# An antibody Fv against a helix-and-loop site on 2-hydroxymuconate tautomerase

The site on bacterial 2-hydroxymuconate tautomerase posed the problem of binding a largely polar surface. A helix ending in serines and threonines ran into a glycine turn and an acidic loop, with another polar loop nearby. Such groups are well solvated, so an antibody must compensate for the water it displaces.

Target sequence: MPVIICECKVGIEASVKAELASEFTKAIREIILSPLDLISVVFHESTSENTYRSGEPTSETLLFCHIRDGRSDGAILSLAKKVSLIWSTSTGQPEDEVEVLVTQYPAKFVVRDGERLPEAPRV

Starting Fv: VH: QVQLVQSGAEVKKPGASVKVSCKAFGYTFTEYFIHWVRQAPGQGLEWVGWIFPNNGNTRYAQKFQGRVTMTRDTSISTAYMELSRLRSDDTAVYYCARQDPKKPIYLDSWGQGTMVTVSS VL: DIQMTQSPSSVSASVGDRVTIACQASQYINNKLNWYQQRPGKAPQLLIYKASTLQSGVPSRFSGSGSGTDFTLTINSLQPEDFATYYCQQNDFFPLTFGGGTKLEIK

Backbone model:
Amino acid sequence: MPVIICECKVGIEASVKAELASEFTKAIREIILSPLDLISVVFHESTSENTYRSGEPTSETLLFCHIRDGRSDGAILSLAKKVSLIWSTSTGQPEDEVEVLVTQYPAKFVVRDGERLPEAPRV
Amino acid sequence: QVQLVQSGAEVKKPGASVKVSCKAFGYTFTEYFIHWVRQAPGQGLEWVGWIFPNNGNTRYAQKFQGRVTMTRDTSISTAYMELSRLRSDDTAVYYCARQDPKKPIYLDSWGQGTMVTVSS
Amino acid sequence: DIQMTQSPSSVSASVGDRVTIACQASQYINNKLNWYQQRPGKAPQLLIYKASTLQSGVPSRFSGSGSGTDFTLTINSLQPEDFATYYCQQNDFFPLTFGGGTKLEIK
Repeated sequence: MPVIICECKVGIEASVKAELASEFTKAIREIILSPLDLISVVFHESTSENTYRSGEPTSETLLFCHIRDGRSDGAILSLAKKVSLIWSTSTGQPEDEVEVLVTQYPAKFVVRDGERLPEAPRV
Repeated sequence: QVQLVQSGAEVKKPGASVKVSCKAFGYTFTEYFIHWVRQAPGQGLEWVGWIFPNNGNTRYAQKFQGRVTMTRDTSISTAYMELSRLRSDDTAVYYCARQDPKKPIYLDSWGQGTMVTVSS
Repeated sequence: DIQMTQSPSSVSASVGDRVTIACQASQYINNKLNWYQQRPGKAPQLLIYKASTLQSGVPSRFSGSGSGTDFTLTINSLQPEDFATYYCQQNDFFPLTFGGGTKLEIK
């Protein structure tokens, strides 16, 4: 953890997903100082009839960033903005069709290798 | 004011390549997509692809994949489209056009067009 | 790819007339439709985006409507400068695709 889950429409080529994963990983490392070996990116592709906004079908993308507690509001905002821009400049989807949410977790509730994670770096 | 200025008309033989330039004025070149759209004489508009100048990312329409290369030179605010293995049905006016990634996809500023004629 | 069908392919009209141009998408595109005007020998210019929103500087005699698959451009009280070719364009999926165009000619 961190984990970015991408709820997006079908049709993203494997090479584009690799670019997104690489760029998201760099952004997370640079902005919130996460160790590279803890960063995951997941793609959930669906057809456009499976996503709604204002009660209407939409091809909008929702990006969920799950991170540990301990970063400043400024760092969190910078991450969310960067994630939106990375998505747009890799896929061609405009940012007004992209929404980024950041959810924070106490490090003690995150387990990897059977162990609780340490506290996140302060930024 | 925003302006896109394209290179001059080209006449090519089948099998050759052409490289069209698009120089940007009046905005931050690296922050906007550049799209390429072509129009055969008396015909409609056909999207070729886009480039994002900051990172050089490109996407091409499938029919041009393998024949088109889009590049840029950020030091002179110029985008390029190169089309190889030209055929007579590649004869068209080629436009560059700008798109703000923070807004809905629409092409808000267009270059004047570059006529590419492919004839034997 | 999303196919865009535009009708009619041409229309003859007089200054002051009301003209309606139709555009149909091969699948649901919500409101992700633009309209462009192309005068002879010129690059296209954006008129309307998001189906119904006028671009800055576009006269109010132009209007767009529709959602889903069926869209309409309406020009009220035609002016001499409106004789041009009009294209719809979807932006829901890449590749971006255009309608075949509607040529508006003076009667």

All structures and outcomes here reflect a prediction model's view of the interface, and none was measured in a laboratory. Residues were numbered sequentially along each chain, without an antibody numbering scheme. Each candidate was compared with its parent, the best design up to that point.

## The acidic loop and the end of the helix

The first candidate changed heavy-chain proline 104 to arginine and isoleucine 105 to valine, and it was predicted to bind worse. In the parent, these CDR-H3 residues lay against target Asp96 and Pro94, respectively. Arginine might seem a natural partner for an acidic loop, but the candidate could not be placed reliably, so there was no evidence of a salt bridge. Either the loss of the rigid proline or the shortening of its neighbour could have been responsible.

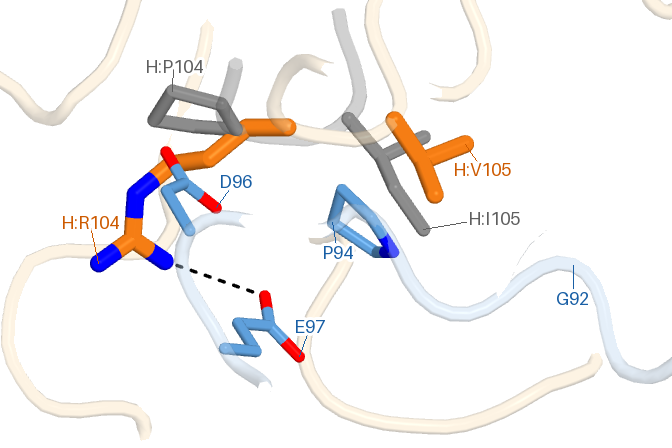
Heavy-chain proline 104 to arginine and isoleucine 105 to valine near target Pro94, Asp96 and Glu97, with old side chains in gray, new ones in orange and target residues in blue. The close-ups each come from a single predicted structure, whose polar contacts are dashed; the text follows the consensus of the predictions, so the two can differ.

With heavy-chain phenylalanine 52 to valine and light-chain asparagine 30 to phenylalanine, the modelled interface deteriorated sharply. Heavy-chain Phe52 had covered target Thr89 on the helix, while light-chain Asn30 had hydrogen-bonded to the backbone of target Pro57. No dependable binding arrangement emerged. Valine has less reach, and a phenyl ring cannot replace an amide's hydrogen bond, so both sides of the interface may have suffered.

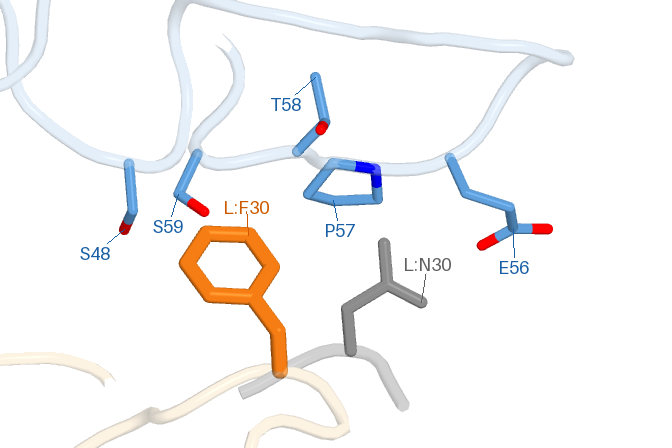
Light-chain asparagine 30 to phenylalanine beside target Glu56, Pro57, Thr58 and Ser59.

Changing heavy-chain proline 104 to leucine left predicted binding about the same. The proline had rested on target Asp96, whereas the leucine lay against target Glu97 and hydrogen-bonded to Asp96 through its own backbone. Heavy-chain Lys102 also gained a main-chain hydrogen bond with target Asp96. These gains may have only offset the loss of proline's rigidity, and the parent was retained.

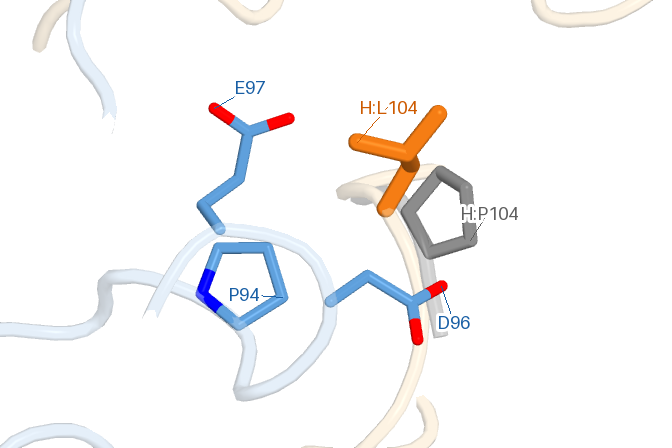
Heavy-chain proline 104 to leucine with target Pro94, Asp96 and Glu97.

A candidate combining heavy-chain phenylalanine 33 to tyrosine with heavy-chain asparagine 55 to serine was predicted to bind far worse. The phenylalanine had sat against target Thr89 and Gly92, while the asparagine had only grazed Thr89. An added hydroxyl might have been hard to accommodate at the helix end. However, the new structure was too uncertain to show this, and the serine could not be excluded as a cause.

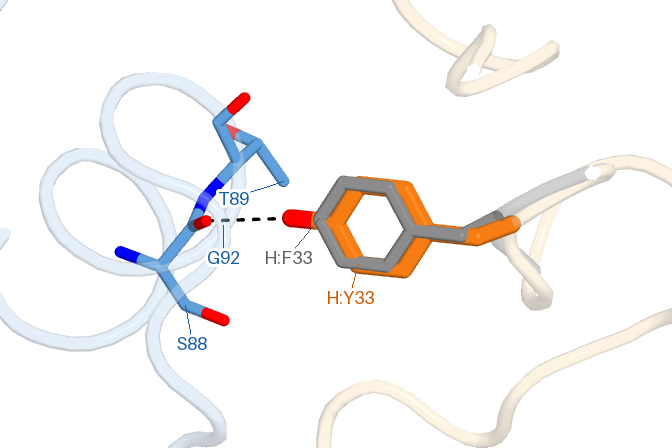
Heavy-chain phenylalanine 33 to tyrosine near target Ser88, Thr89 and Gly92.

## The glycine turn and its flanks

Light-chain phenylalanine 94 to tyrosine was predicted to stabilize the complex. The ring kept its contact with target Gly92, and the new hydroxyl hydrogen-bonded to that residue's backbone. Glycine has no side chain to shield its peptide groups, which probably suited a residue able to lie close and offer a polar tip. This candidate became the parent.

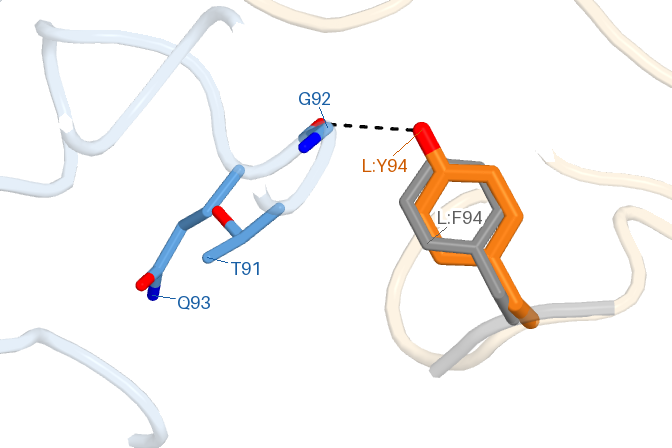
Light-chain phenylalanine 94 to tyrosine beside target Thr91, Gly92 and Gln93.

The modelled interface deteriorated on changing heavy-chain proline 101 to glycine. The main-chain hydrogen bond with target Glu95 survived, but one from the binder's backbone to target Ser88 was lost. Glycine allows much more backbone freedom than proline and offers less surface, so it may have left CDR-H3 less well seated beside the helix.

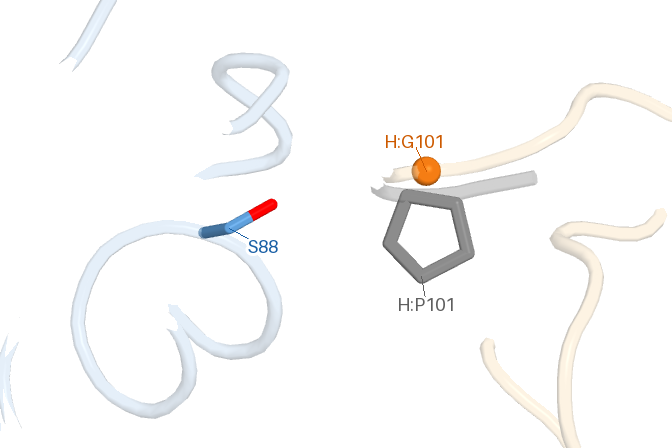
Heavy-chain proline 101 to glycine next to target Ser88.

Light-chain tyrosine 94 to threonine was predicted to destabilize the complex severely. The tyrosine had both covered target Gly92 and hydrogen-bonded to its backbone, and without it the Fv had no well-defined position. Threonine also carries a hydroxyl, but on a short, branched side chain. Taken with the phenylalanine comparison, this suggested that the ring supplied both the packing surface and the reach that made a hydroxyl useful.

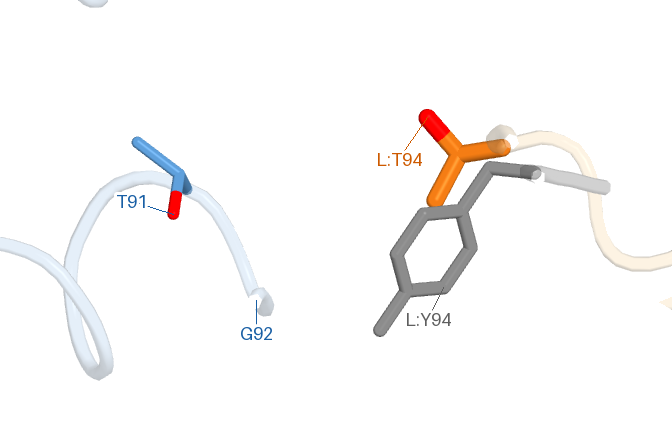
Light-chain tyrosine 94 to threonine with target Thr91 and Gly92.

The next candidate paired heavy-chain isoleucine 105 to valine with light-chain aspartate 92 to phenylalanine and was predicted to bind worse. The valine still met target Pro94. The phenylalanine lay against target Thr58 and Ser59, and neighbouring light-chain Phe93 gained contact with target Ser48 and Ser59. However, target Ser59 lost its hydrogen bonds from light-chain Asp92 and Lys32. Covering a hydroxyl while removing its partners is often costly, although the smaller valine could also have contributed.

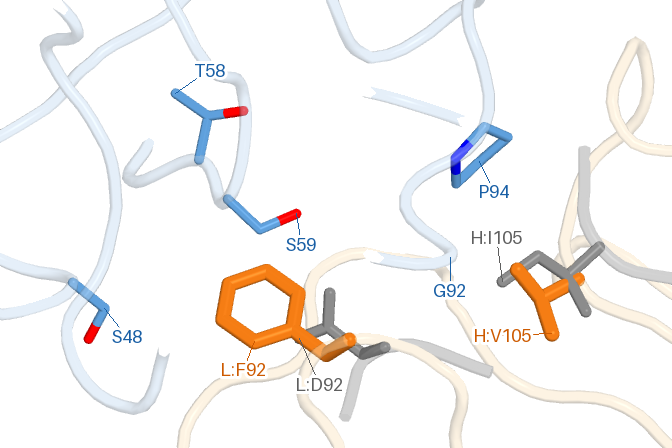
Light-chain aspartate 92 to phenylalanine and heavy-chain isoleucine 105 to valine, with target Ser48, Thr58, Ser59 and Pro94.

A large deterioration of the modelled interface followed heavy-chain tryptophan 50 to asparagine and phenylalanine 52 to glutamine. In the parent, the tryptophan had lain across target Thr91 and Gly92, and the phenylalanine against target Thr89. The candidate gave no trustworthy geometry. Smaller polar amides probably could not replace this aromatic cover over the helix end, though the share of each substitution was unknown.

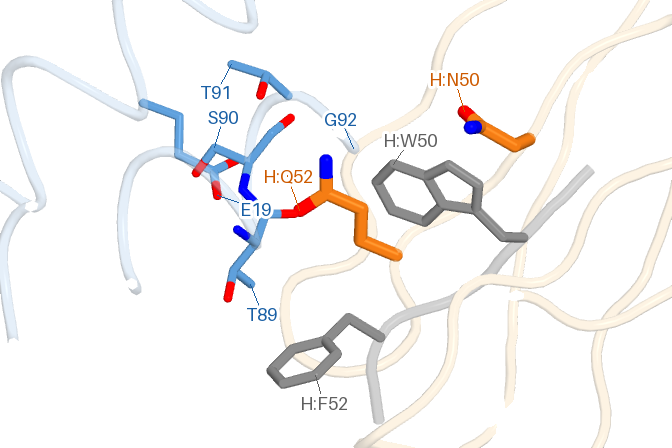
Heavy-chain tryptophan 50 to asparagine and phenylalanine 52 to glutamine near target Glu19, Thr89, Thr91 and Gly92.

## The polar loops

Heavy-chain lysine 103 to arginine, together with heavy-chain proline 104 to leucine, was predicted to destabilize the complex. Like the lysine, the arginine only brushed target Pro94 and Asp96. The leucine again shifted contact from target Asp96 to Glu97, and heavy-chain Lys102 again gained its main-chain bond with target Asp96. Because leucine alone had been neutral in an earlier parent, suspicion fell on the arginine or the combination, but the contacts did not explain the decline.

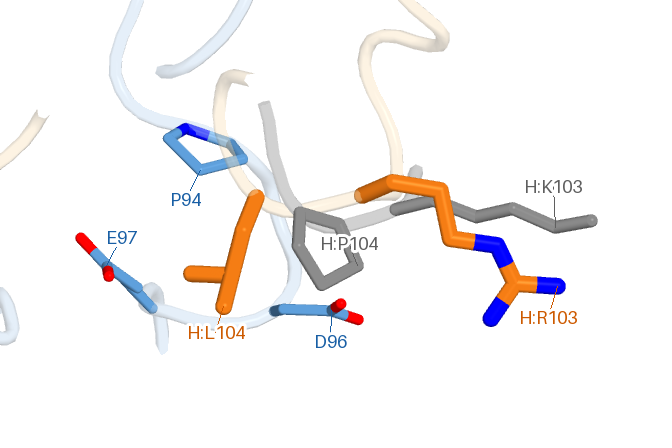
Heavy-chain lysine 103 to arginine and proline 104 to leucine beside target Pro94, Asp96 and Glu97.

The candidate carrying light-chain asparagine 30 to glutamate and aspartate 92 to serine was predicted to bind better. In this parent, the asparagine had made only marginal contact with target Pro57. The longer glutamate lay along target Thr58 and hydrogen-bonded to it and to target Ser59, including the latter's backbone. Light-chain Ser92 gave up the aspartate's bond to target Ser59 and made no persistent contact.

In effect, a carboxylate moved from CDR-L3 to CDR-L1, where it may have been better placed to accept hydrogen bonds from the target loop. Neither substitution was tested alone, and both were carried forward.

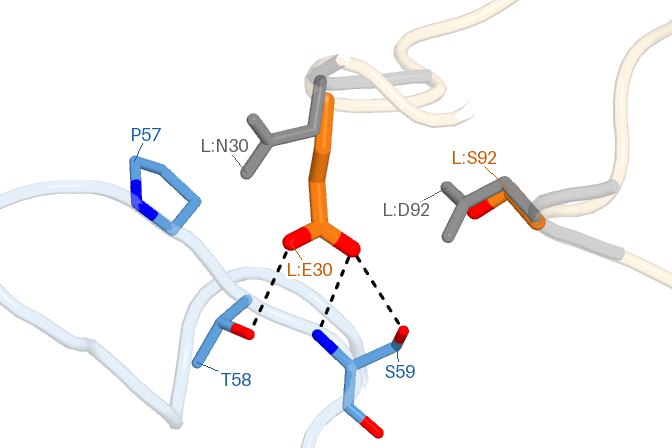
Light-chain asparagine 30 to glutamate and aspartate 92 to serine with target Pro57, Thr58 and Ser59.

## The heavy chain along the helix

With heavy-chain phenylalanine 33 to valine and arginine 59 to serine, the Fv was predicted to bind worse. The phenylalanine had touched target Thr89, and the arginine had hydrogen-bonded to the backbone of target Thr91. Neither replacement kept a consistent contact, presumably because both were too short to span the gap.

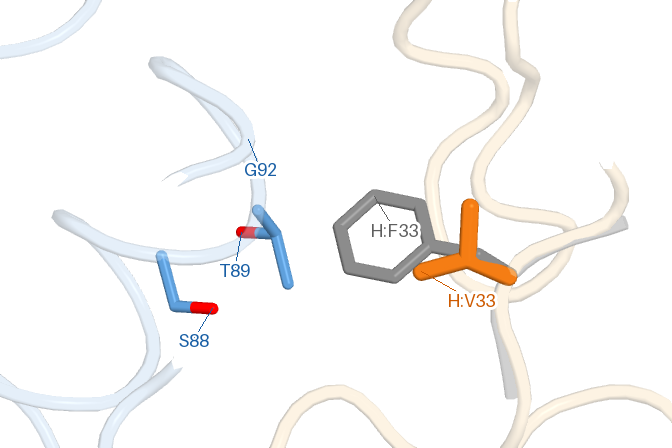
Heavy-chain phenylalanine 33 to valine near target Ser88, Thr89 and Gly92.

The modelled interface improved with heavy-chain phenylalanine 52 to methionine and proline 101 to valine. Methionine preserved the contact with target Thr89, suggesting that a long nonpolar side chain could stand in for the ring. Valine kept the main-chain bond with target Glu95 and added contact with target Leu85, a hydrophobic foothold in a polar site. That contact was a plausible source of the gain, although a better fit by methionine was also possible. Both substitutions entered the parent.

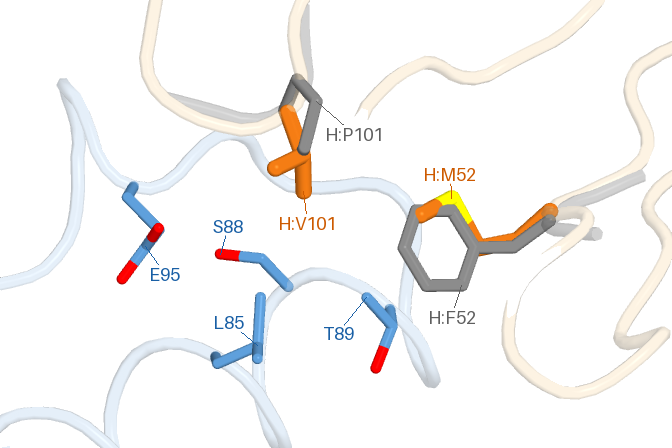
Heavy-chain proline 101 to valine and phenylalanine 52 to methionine with target Leu85, Ser88, Thr89 and Glu95.

Changing heavy-chain tryptophan 50 to tyrosine and methionine 52 to glutamine was predicted to destabilize the complex greatly. The parent residues had covered target Thr89, Thr91 and Gly92, and the candidate could not be positioned with confidence. Keeping a smaller aromatic at heavy-chain position 50 was therefore insufficient in this pairing. Both candidates that lost the tryptophan also carried heavy-chain Gln52, so the need for an indole could not be separated from the cost of a polar neighbour.

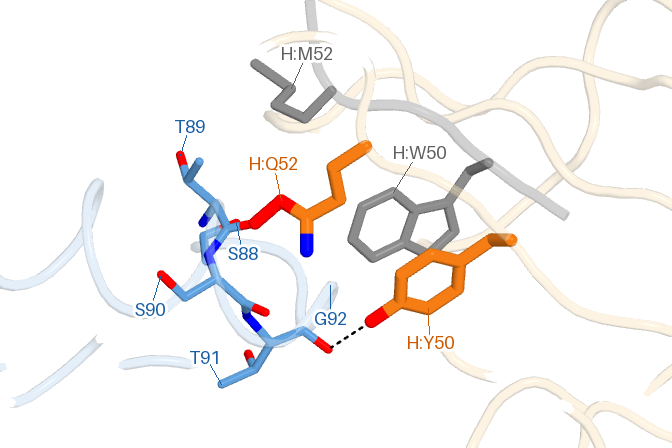
Heavy-chain tryptophan 50 to tyrosine and methionine 52 to glutamine beside target Thr89, Thr91 and Gly92.

Heavy-chain asparagine 55 to phenylalanine and isoleucine 105 to methionine gave a candidate predicted to bind far worse. The phenylalanine replaced a hydrogen bond to target Thr89 with simple packing, while the methionine stayed on target Pro94. Elsewhere, heavy-chain Val101 reached target Thr89, light-chain Tyr28 bonded to the backbone of target Pro57, and light-chain Lys50 formed a salt bridge with target Asp96.

Against these gains, hydrogen bonds were lost from heavy-chain Asn57 to target Glu19, from heavy-chain Arg59 to the target Thr91 backbone, and from light-chain Tyr94 to the target Gly92 backbone. Such scattered changes suggested that the Fv had shifted at the expense of the polar network around the helix end.

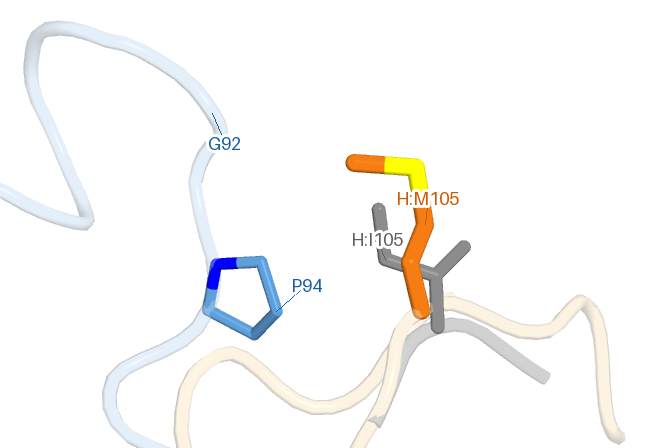
Heavy-chain isoleucine 105 to methionine near target Gly92 and Pro94.

## The whole interface

The best design carried heavy-chain Met52 and Val101 with light-chain Glu30, Ser92 and Tyr94. It was predicted to bind far better than the starting Fv, and its interface was modelled with confidence.

Final Fv: VH: QVQLVQSGAEVKKPGASVKVSCKAFGYTFTEYFIHWVRQAPGQGLEWVGWIMPNNGNTRYAQKFQGRVTMTRDTSISTAYMELSRLRSDDTAVYYCARQDVKKPIYLDSWGQGTMVTVSS VL: DIQMTQSPSSVSASVGDRVTIACQASQYIENKLNWYQQRPGKAPQLLIYKASTLQSGVPSRFSGSGSGTDFTLTINSLQPEDFATYYCQQNSFYPLTFGGGTKLEIK

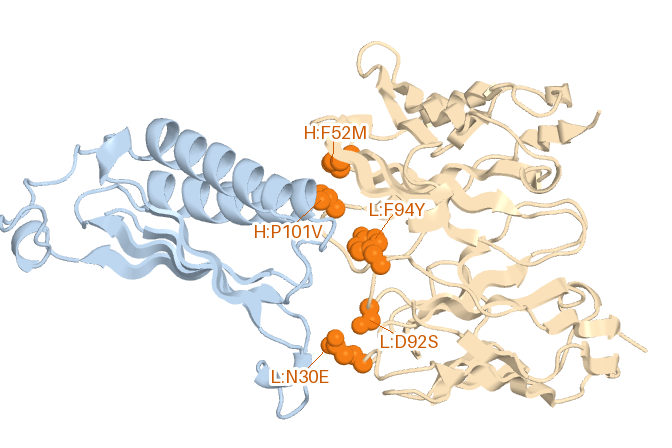
The final complex, with the target in pale blue, the binder in pale orange and side chains that differ from the start as orange spheres.

The predictions favored close nonpolar cover over the helix end and glycine turn. Heavy-chain Phe33 and Trp50 supplied aromatic surface at target Gly92, and light-chain Tyr94 added both a ring and a hydrogen bond there. Aliphatic side chains suited the flanks, with heavy-chain Met52 on target Thr89, heavy-chain Val101 on target Leu85 and heavy-chain Ile105 on target Pro94.

Around this centre, they favored polar partners for exposed backbone and hydroxyl groups. Heavy-chain Asn55, Asn57 and Arg59 bonded to the helix end, and the CDR-H3 backbone paired with that of target Glu95 and Asp96. A long acidic side chain at light-chain position 30 engaged target Thr58 and Ser59, while light-chain Lys32 linked target Ser59 and Glu97.

The predictions disfavored candidates that shortened the central aromatics, put polar amides in place of the helix cover, introduced glycine at heavy-chain position 101, or replaced polar side chains with phenylalanine. Most of that evidence came from paired substitutions, so the clearest single-position preference was for tyrosine at light-chain position 94.